# An antibody Fv against a fungal DUF4219 domain

The starting design is an antibody Fv, with a heavy chain (HC) and a light chain (LC), set against the helices and C-terminal tail of a DUF4219 domain-containing protein from Ophiocordyceps polyrhachis-furcata BCC 54312.

Target sequence: MGRDFEVSREKYSFAKLSGSGNYTHWALRMDSLLIREKLQGALGSIAHNKSEDALALIRLQLEDGPLTQIMHLRSAKEAWDKLKDLYNPGYAL

Starting design: VH: EVQLVESGGGLVQPGGSLRLSCAASGFTFDDYDMHWVRQAPGKGLEWVASIRLEYGRTYYADSVKGRFTISADTSKNTAYLQMNSLRAEDTAVYYCARDNGFDSFDYWGQGTLVTVSS VL: DIQMTQSPSSLSASVGDRVTITCRASQSVLFYLAWYQQKPGKAPKLLIYSAINLQSGVPSRFSGSRSGTDFTLTISSLQPEDFATYYCQQGFSRPWTFGQGTKVEIK

A model of the two together, with the target as the first chain:
């Protein structure tokens, strides 16, 4: 399927990760996007062969603050886990 | 060699207090989150409390919130669980566990038994 | 709170059997799922973290998989030392919660 299915702004439009206030909803929507693109496996393993594609999509869904925190990371799994560590607050129900 | 050793368990009456200790060795203590997990006799595992040492943040299960306090002394490589206002349902083996950085517990102590009984 | 439901609660199997244990989350936990083995009188031992990653020192006959909110632990060829109780645990949202356990017994 190559690059024929490029992500468009309208097709994947949801709020970018801005911080702890929207992490949970962002993470669930991002996971759903990665599942639809058949990239979710990249979140389970650093060495996944689709890691670069998944990382690119994750970066596109980050505001500048979160992007700065993970821009040095080279894998989707590392970025994903770092974002949870930084922005997933203690669960306050 | 990563080791976690719990101590401080014992028999206590309802309403009493105990302090558990978890002595850590074989790793850089300050780099890891620490947890307490308990197991009532013949039952499954229940998370109790966590401490994130990097940020000094603590978290508690609702069943113990307000009664238990997790803390750490990094100069002694030791985590603590202060348990106040103990109830019969707090009877369990208490394990301390190290977080592997992915909210999973890669090393566990052998546990210390707390029995709350009249 | 996220409930973790294991199935089956117990099973009997022979050495050499392929064993599958399932864990279902009541809502999404992404890949934040661990599997533990516990033998009587012993502390739990981590087998799998992040749903699919084998913990160091754990035999390769253990594997994990994710399909949505359903997670599977597989033992490809059961060994005598594998008779134990197995627990899943979600690490996505506090409180961290465990499944009720699956006891694997000798047939």
């Amino acid at each position: 399927m190559g690059r024929d299915f490029e992500v468009s702004r309208e097709k994947y439009s949801f709020a970018k990760l801005s911080g702890s206030g929207n992490y949970t909803h962002w993470a669930l929507r991002m996971d759903s996007l990665l599942i639809r693109e058949k990239l979710q496996g990249a979140l389970g393993s650093i060495a996944h062969n689709k890691s670069e594609d998944a990382l690119a999509l994750i970066r596109l869904q980050l505001e500048d603050g979160p992007l700065t925190q993970i821009m040095h990371l080279r894998s989707a799994k590392e970025a994903w886990d770092k974002l949870k560590d930084l922005y997933n607050p203690g669960y306050a129900l | 060699e990563v080791q976690l050793v719990e101590s401080g368990g014992g028999l206590v009456q309802p309403g009493g207090s105990l302090r558990l200790s978890c002595a850590a060795s074989g790793f850089t203590f300050d780099d890891y989150d620490m947890h307490w997990v308990r197991q009532a006799p013949g039952k499954g595992l229940e998370w109790v409390a966590s401490i994130r040492l990097e940020y000094g943040r603590t978290y508690y299960a609702d069943s113990v919130k307000g009664r238990f306090t997790i803390s750490a002394d990094t100069s002694k490589n030791t985590a603590y669980l202060q348990m106040n206002s103990l109830r019969a349902e707090d009877t369990a083996v208490y394990y301390c566990a190290r977080d592997n950085g992915f909210d999973s517990f890669d090393y566990w102590g052998q546990g210390t038994l707390v029995t709350v009984s009249s | 709170d996220i409930q973790m439901t294991q199935s089956p609660s117990s099973l009997s199997a022979s050495v050499g059997d392929r064993v599958t244990i399932t864990c279902r989350a009541s809502q999404s936990v992404l890949f934040y799922l661990a599997w533990y083995q516990q033998k009587p009188g012993k502390a739990p031992k981590l087998l799998i973290y992040s749903a699919i990653n084998l913990q160091s020192g754990v035999p390769s006959r253990f594997s994990g998989s994710r399909s949505g909110t359903d997670f599977t632990l597989t033992i490809s060829s059961l060994q005598p030392e594998d008779f134990a109780t197995y627990y899943c645990q979600q690490g996505f949202s506090r409180p961290w919660t465990f499944g009720q356990g699956t006891k694997v017994e000798i047939k």

Numbering runs sequentially along each chain, and residues without an HC or LC label belong to the target. All structures and binding outcomes here are computed predictions, and none has been measured.

LC CDR-L1 lies against D31, Q40, L43, G44 and W80, while CDR-L2 reaches G44 and K77. CDR-L3 meets K84, N88 and the tail. Salt bridges join HC R52 to D85, HC D103 to K84, and framework residue LC R66 to D31. Each mutant is built on the running best and compared with it.

## LC Y to F at position 32

The calculation disfavors this mutant. LC Y32, in CDR-L1, rests against W80 and K84 and hydrogen-bonds to D81. Phenylalanine keeps the ring but lacks the hydroxyl, and the complex is no longer modelled reliably, suggesting that the bond to D81 matters.

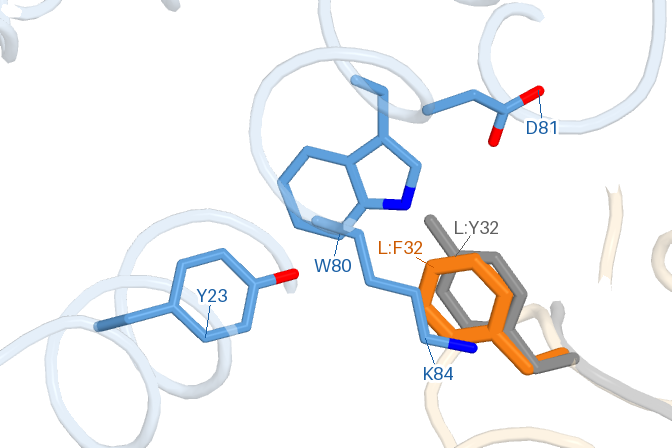
LC Y to F at position 32 near target W80, D81 and K84, with the old side chain gray, the new one orange and target residues blue. Only one of the repeated predictions is pictured each time, with dashes for its possible hydrogen bonds; the text goes by what most predictions agree on, which may be fewer bonds.

## LC F to M at position 92

Methionine is disfavored and leaves the binding mode uncertain. LC F92, in CDR-L3, hydrogen-bonds to N88 through its backbone. Methionine has the same backbone, so that contact does not explain the result.

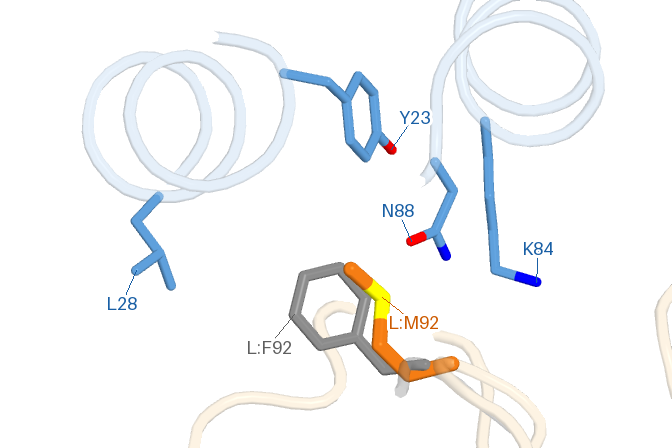
LC F to M at position 92, with target Y23, K84 and N88.

## LC Y to L at position 32

This mutation is also disfavored, with no dependable placement. Leucine gives up both the flat ring against W80 and K84 and the hydroxyl that reaches D81. Together with the phenylalanine mutant, it suggests that hydrophobicity alone is insufficient here.

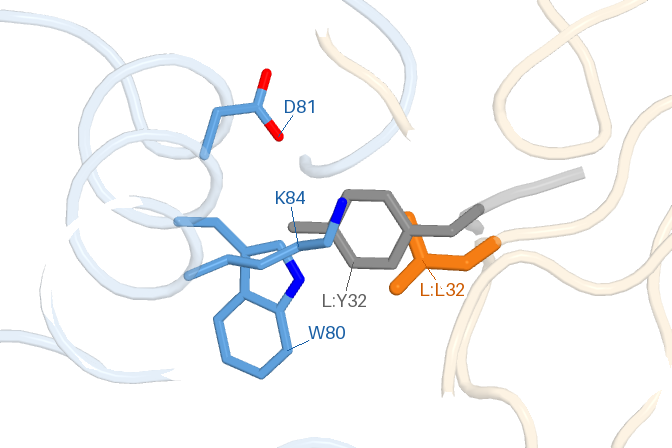
LC Y to L at position 32, with target W80, D81 and K84.

## HC R to N at position 52

The calculation comes out against asparagine and cannot settle on a complex. HC R52, in CDR-H2, forms a salt bridge with D85 and hydrogen-bonds to its backbone. Short, neutral asparagine cannot supply the charge and probably lacks the reach.

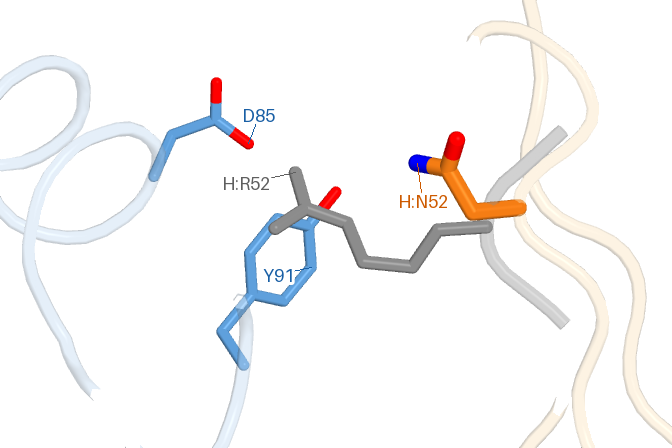
HC R to N at position 52, with target D85 and Y91.

## HC D to G at position 103

Glycine is disfavored, and the docking becomes uncertain. The mutation removes the CDR-H3 carboxylate that pairs with K84, and it may also loosen the loop.

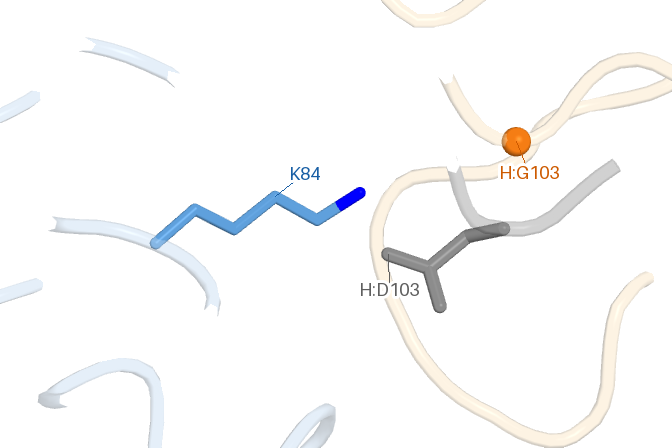
HC D to G at position 103, with target K84.

## HC D to K at position 103

Reversing the charge is disfavored too, again without a trustworthy complex. Lysine replaces the salt bridge to K84 with likely repulsion. The feature missing from both mutants at this position is the acid.

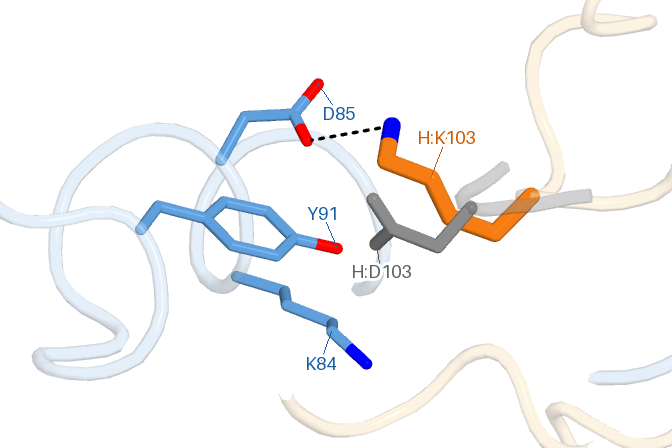
HC D to K at position 103, with target K84, D85 and Y91.

## HC Y to R at position 59, LC S to Y at position 50 and LC N to L at position 53

The combination is disfavored and yields no reliable structure. HC Y59, in CDR-H2, has no persistent target contact. In CDR-L2, LC S50 hydrogen-bonds to K77 and LC N53 to the backbone of G44. Tyrosine may crowd the first site, and leucine's side chain cannot hydrogen-bond at the second, but no single mutation can be blamed.

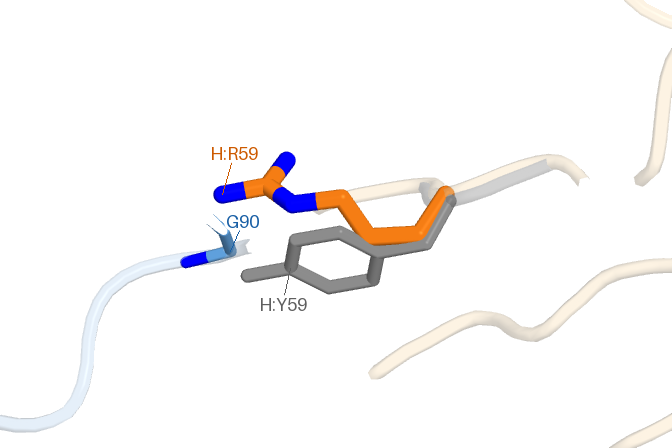
HC Y to R at position 59, laid onto the earlier design's pose, with target G90.

## LC F to L at position 92

Leucine is disfavored, with the Fv's position left in doubt. Like methionine, it could in principle retain the backbone bond to N88. Both results hint that the aromatic ring supplies a shape that aliphatic side chains do not.

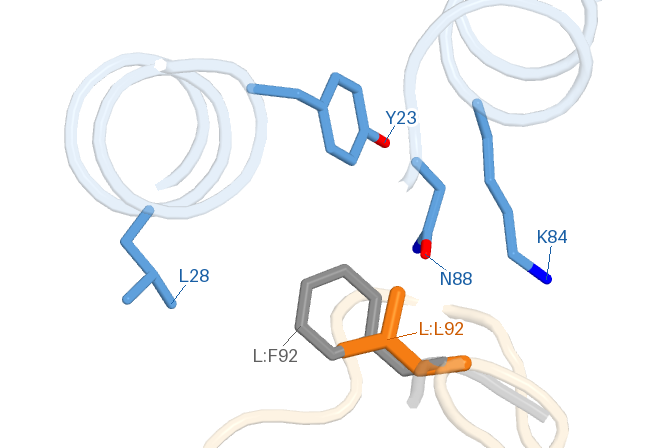
LC F to L at position 92, with target Y23, K84 and N88.

## HC F to L at position 102

The calculation favors this mutant, which becomes the running best. HC F102, in CDR-H3, lies against K77 and D81, whereas leucine touches only D81. Elsewhere, LC F92 gains contact with Y23. The smaller side chain may let the Fv settle differently.

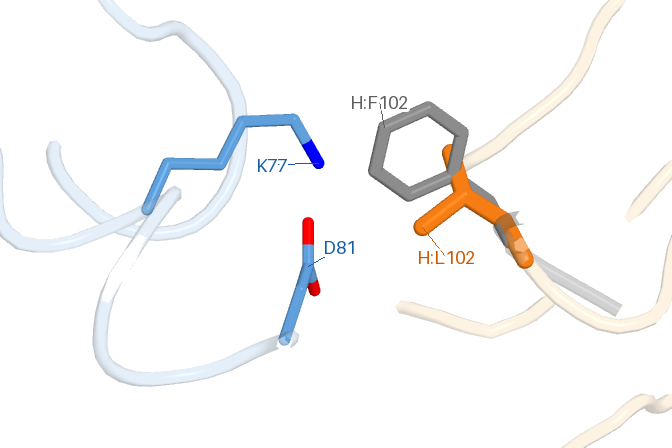
HC F to L at position 102, with target K77 and D81.

## LC L to F at position 30

Phenylalanine is strongly favored and joins HC L102 in the running best. In CDR-L1, leucine touches D31 and W80; the ring keeps these and extends to A27 and L28, probably filling this largely nonpolar patch better. The tail also gains contacts: HC R52 with Y91, HC Y55 with L93, and a hydrogen bond from LC R94 to the G90 backbone.

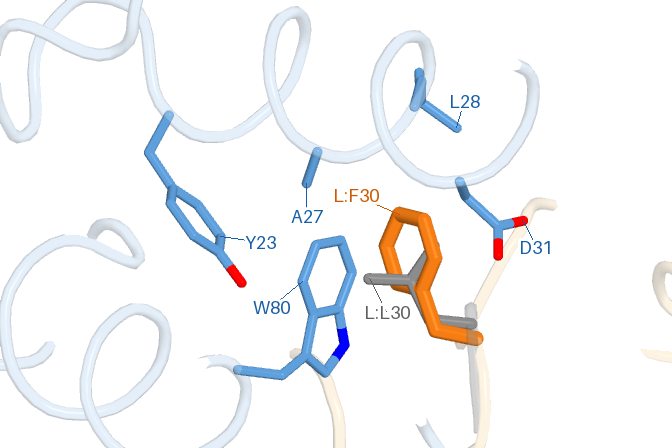
LC L to F at position 30, with target A27, L28, D31 and W80.

## HC Y to R at position 59

Made alone, this mutation leaves the prediction about level and is not kept. HC Y59 now grazes Y91 and A92, while arginine grazes A92 and L93, and LC R94 gains packing against G90. This casts suspicion on the LC mutations in the earlier combination, although the background has since changed.

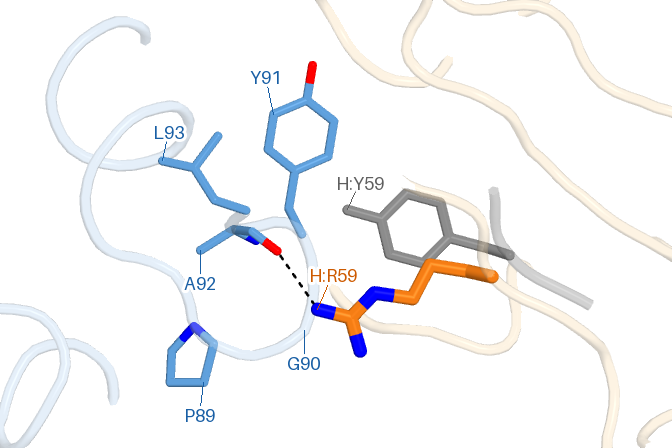
HC Y to R at position 59, with target Y91, A92 and L93.

## LC F to R at position 31

Arginine is heavily disfavored, and no convincing complex emerges. LC F31, in CDR-L1, covers Q40, L43 and G44. A flat, nonpolar ring suits this uncharged surface, where a flexible cation probably packs poorly.

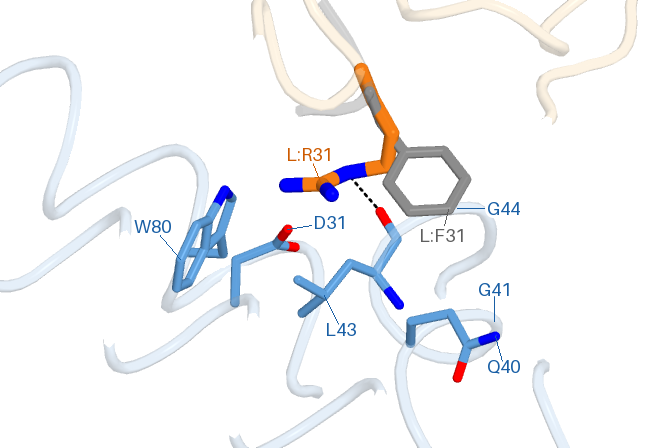
LC F to R at position 31, with target Q40, L43 and G44.

## HC R to G at position 57

The calculation is essentially indifferent, and the running best stands. HC R57, in CDR-H2, hydrogen-bonds to the backbone of A92 and L93 and leans on L93. Glycine loses all of this, and the tail contacts gained with LC F30 also disappear. These interactions apparently add little to predicted binding, perhaps because the tail is mobile.

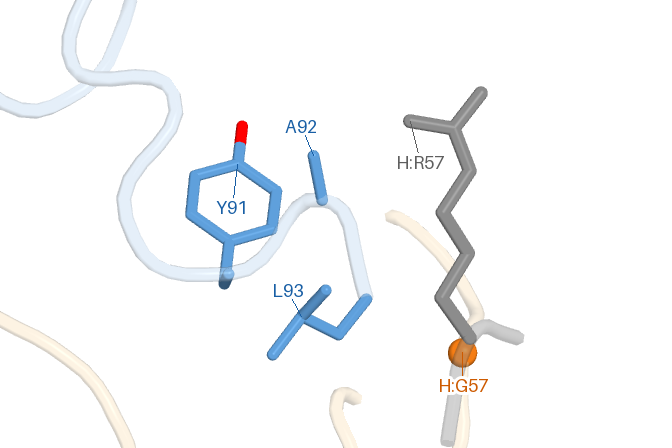
HC R to G at position 57, with target A92 and L93.

## HC Y to H at position 59

Histidine makes little difference and is not adopted. The smaller ring gives up tyrosine's glancing contact with Y91 and A92, as might be tolerated at the rim of an interface.

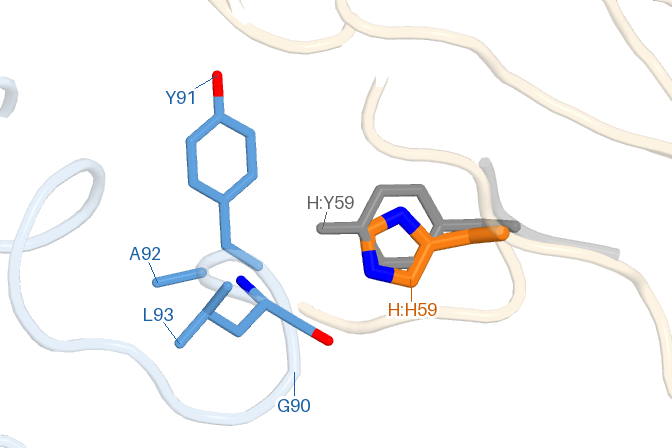
HC Y to H at position 59, with target Y91 and A92.

## HC Y to F at position 59

This mutant is neither favored nor disfavored, so tyrosine stays. Phenylalanine brushes G90 instead of Y91 and A92, and HC Y55 loses contact with L93. The hydroxyl seems dispensable here, unlike that of LC Y32.

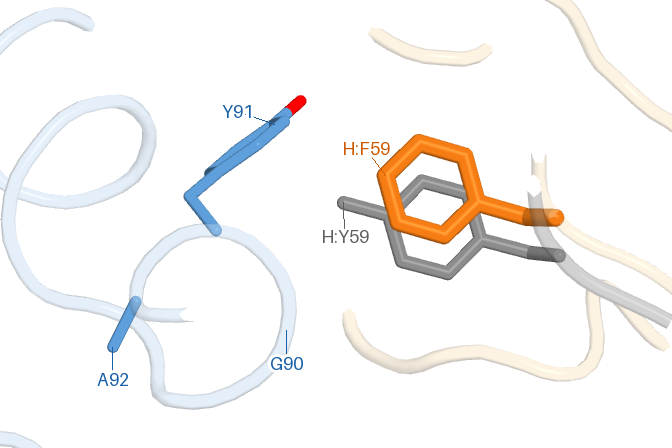
HC Y to F at position 59, with target G90, Y91 and A92.

## LC F to W at position 30

The calculation sharply disfavors tryptophan and cannot place the Fv with confidence. LC F30 fits among A27, L28, D31 and W80, and the larger indole may overfill that space.

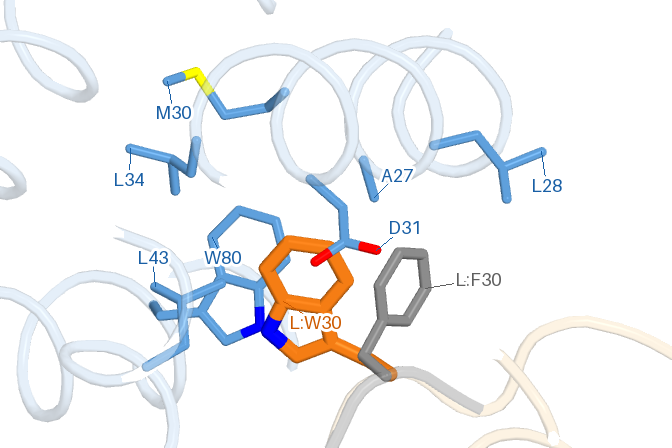
LC F to W at position 30, laid onto the earlier design's pose, with target A27, L28, D31 and W80.

## LC F to M at position 30

Methionine is strongly disfavored, although it touches the same residues as phenylalanine. HC R52 gains a bond to the D85 backbone, but the contacts of HC R57 with the L93 side chain, LC F92 with Y23 and LC R94 with the G90 backbone lapse or weaken. Taken together, leucine, methionine and tryptophan suggest that this site prefers a rigid ring of moderate size.

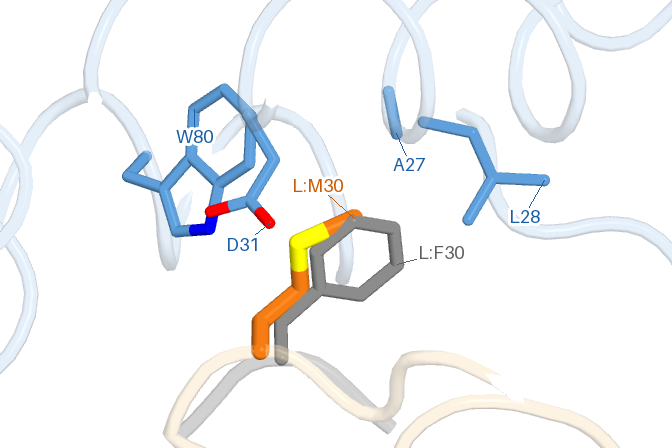
LC F to M at position 30, with target A27, L28, D31 and W80.

## HC D to E at position 103, LC G to N at position 91 and LC R to Y at position 94

The calculation favors this combination, and it is carried forward. HC E103 preserves aspartate's salt bridge to K84, along with its hydrogen bond and packing with Y91. In CDR-L3, LC N91 keeps the backbone bond to K84 and adds one to Y91, while LC Y94 still lies against Y91 but loses the bond to G90.

Nearby, LC W96 trades packing against Y91 for a hydrogen bond, HC R52 leaves Y91, and HC L102 shifts from D81 to K77. Better hydrogen bonding around Y91 may explain the gain, but no mutation can be credited individually.

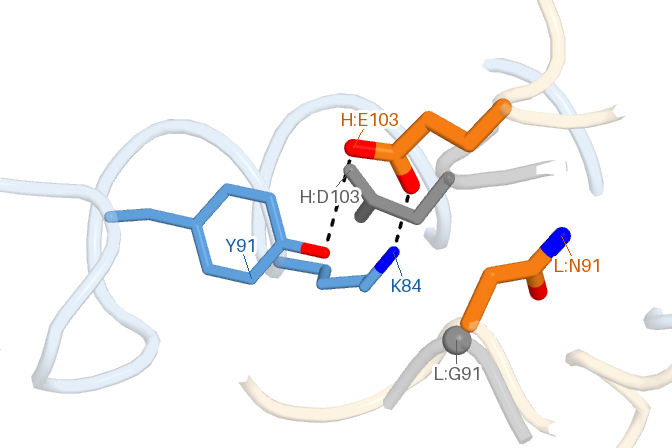
HC D to E at position 103 and LC G to N at position 91, with target K84 and Y91.

## The final design

The best design carries HC L102 and E103 with LC F30, N91 and Y94. The calculation favors it over the start by a wide margin and models its interface confidently.

Final design: VH: EVQLVESGGGLVQPGGSLRLSCAASGFTFDDYDMHWVRQAPGKGLEWVASIRLEYGRTYYADSVKGRFTISADTSKNTAYLQMNSLRAEDTAVYYCARDNGLESFDYWGQGTLVTVSS VL: DIQMTQSPSSLSASVGDRVTITCRASQSVFFYLAWYQQKPGKAPKLLIYSAINLQSGVPSRFSGSRSGTDFTLTISSLQPEDFATYYCQQNFSYPWTFGQGTKVEIK

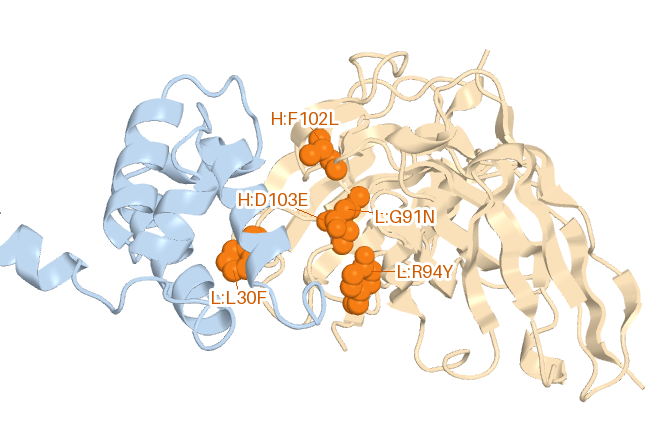
The whole final complex, with the target pale blue, the binder pale orange and side chains that differ from the start as orange spheres.

## What this target wants

The predictions favor an aromatic CDR-L1: phenylalanine at LC 30 against A27, L28, D31 and W80, phenylalanine at LC 31 over Q40, L43 and G44, and tyrosine at LC 32 to reach D81. They also favor phenylalanine at LC 92, near Y23 and N88, and leucine over phenylalanine at HC 102.

Charges should complement the target, with arginine at HC 52 for D85 and an acid at HC 103 for K84. The small polar residues at LC 50 and 53, and the LC N91 and Y94 pair around Y91, are reasonable to keep, though tested only in combinations. HC 57 and 59 appear tolerant.

The predictions argue against removing either HC salt bridge, dropping the LC Y32 hydroxyl, placing arginine at LC 31, enlarging LC F30 to tryptophan, or replacing the rings at LC 30, 32 and 92 with aliphatic side chains.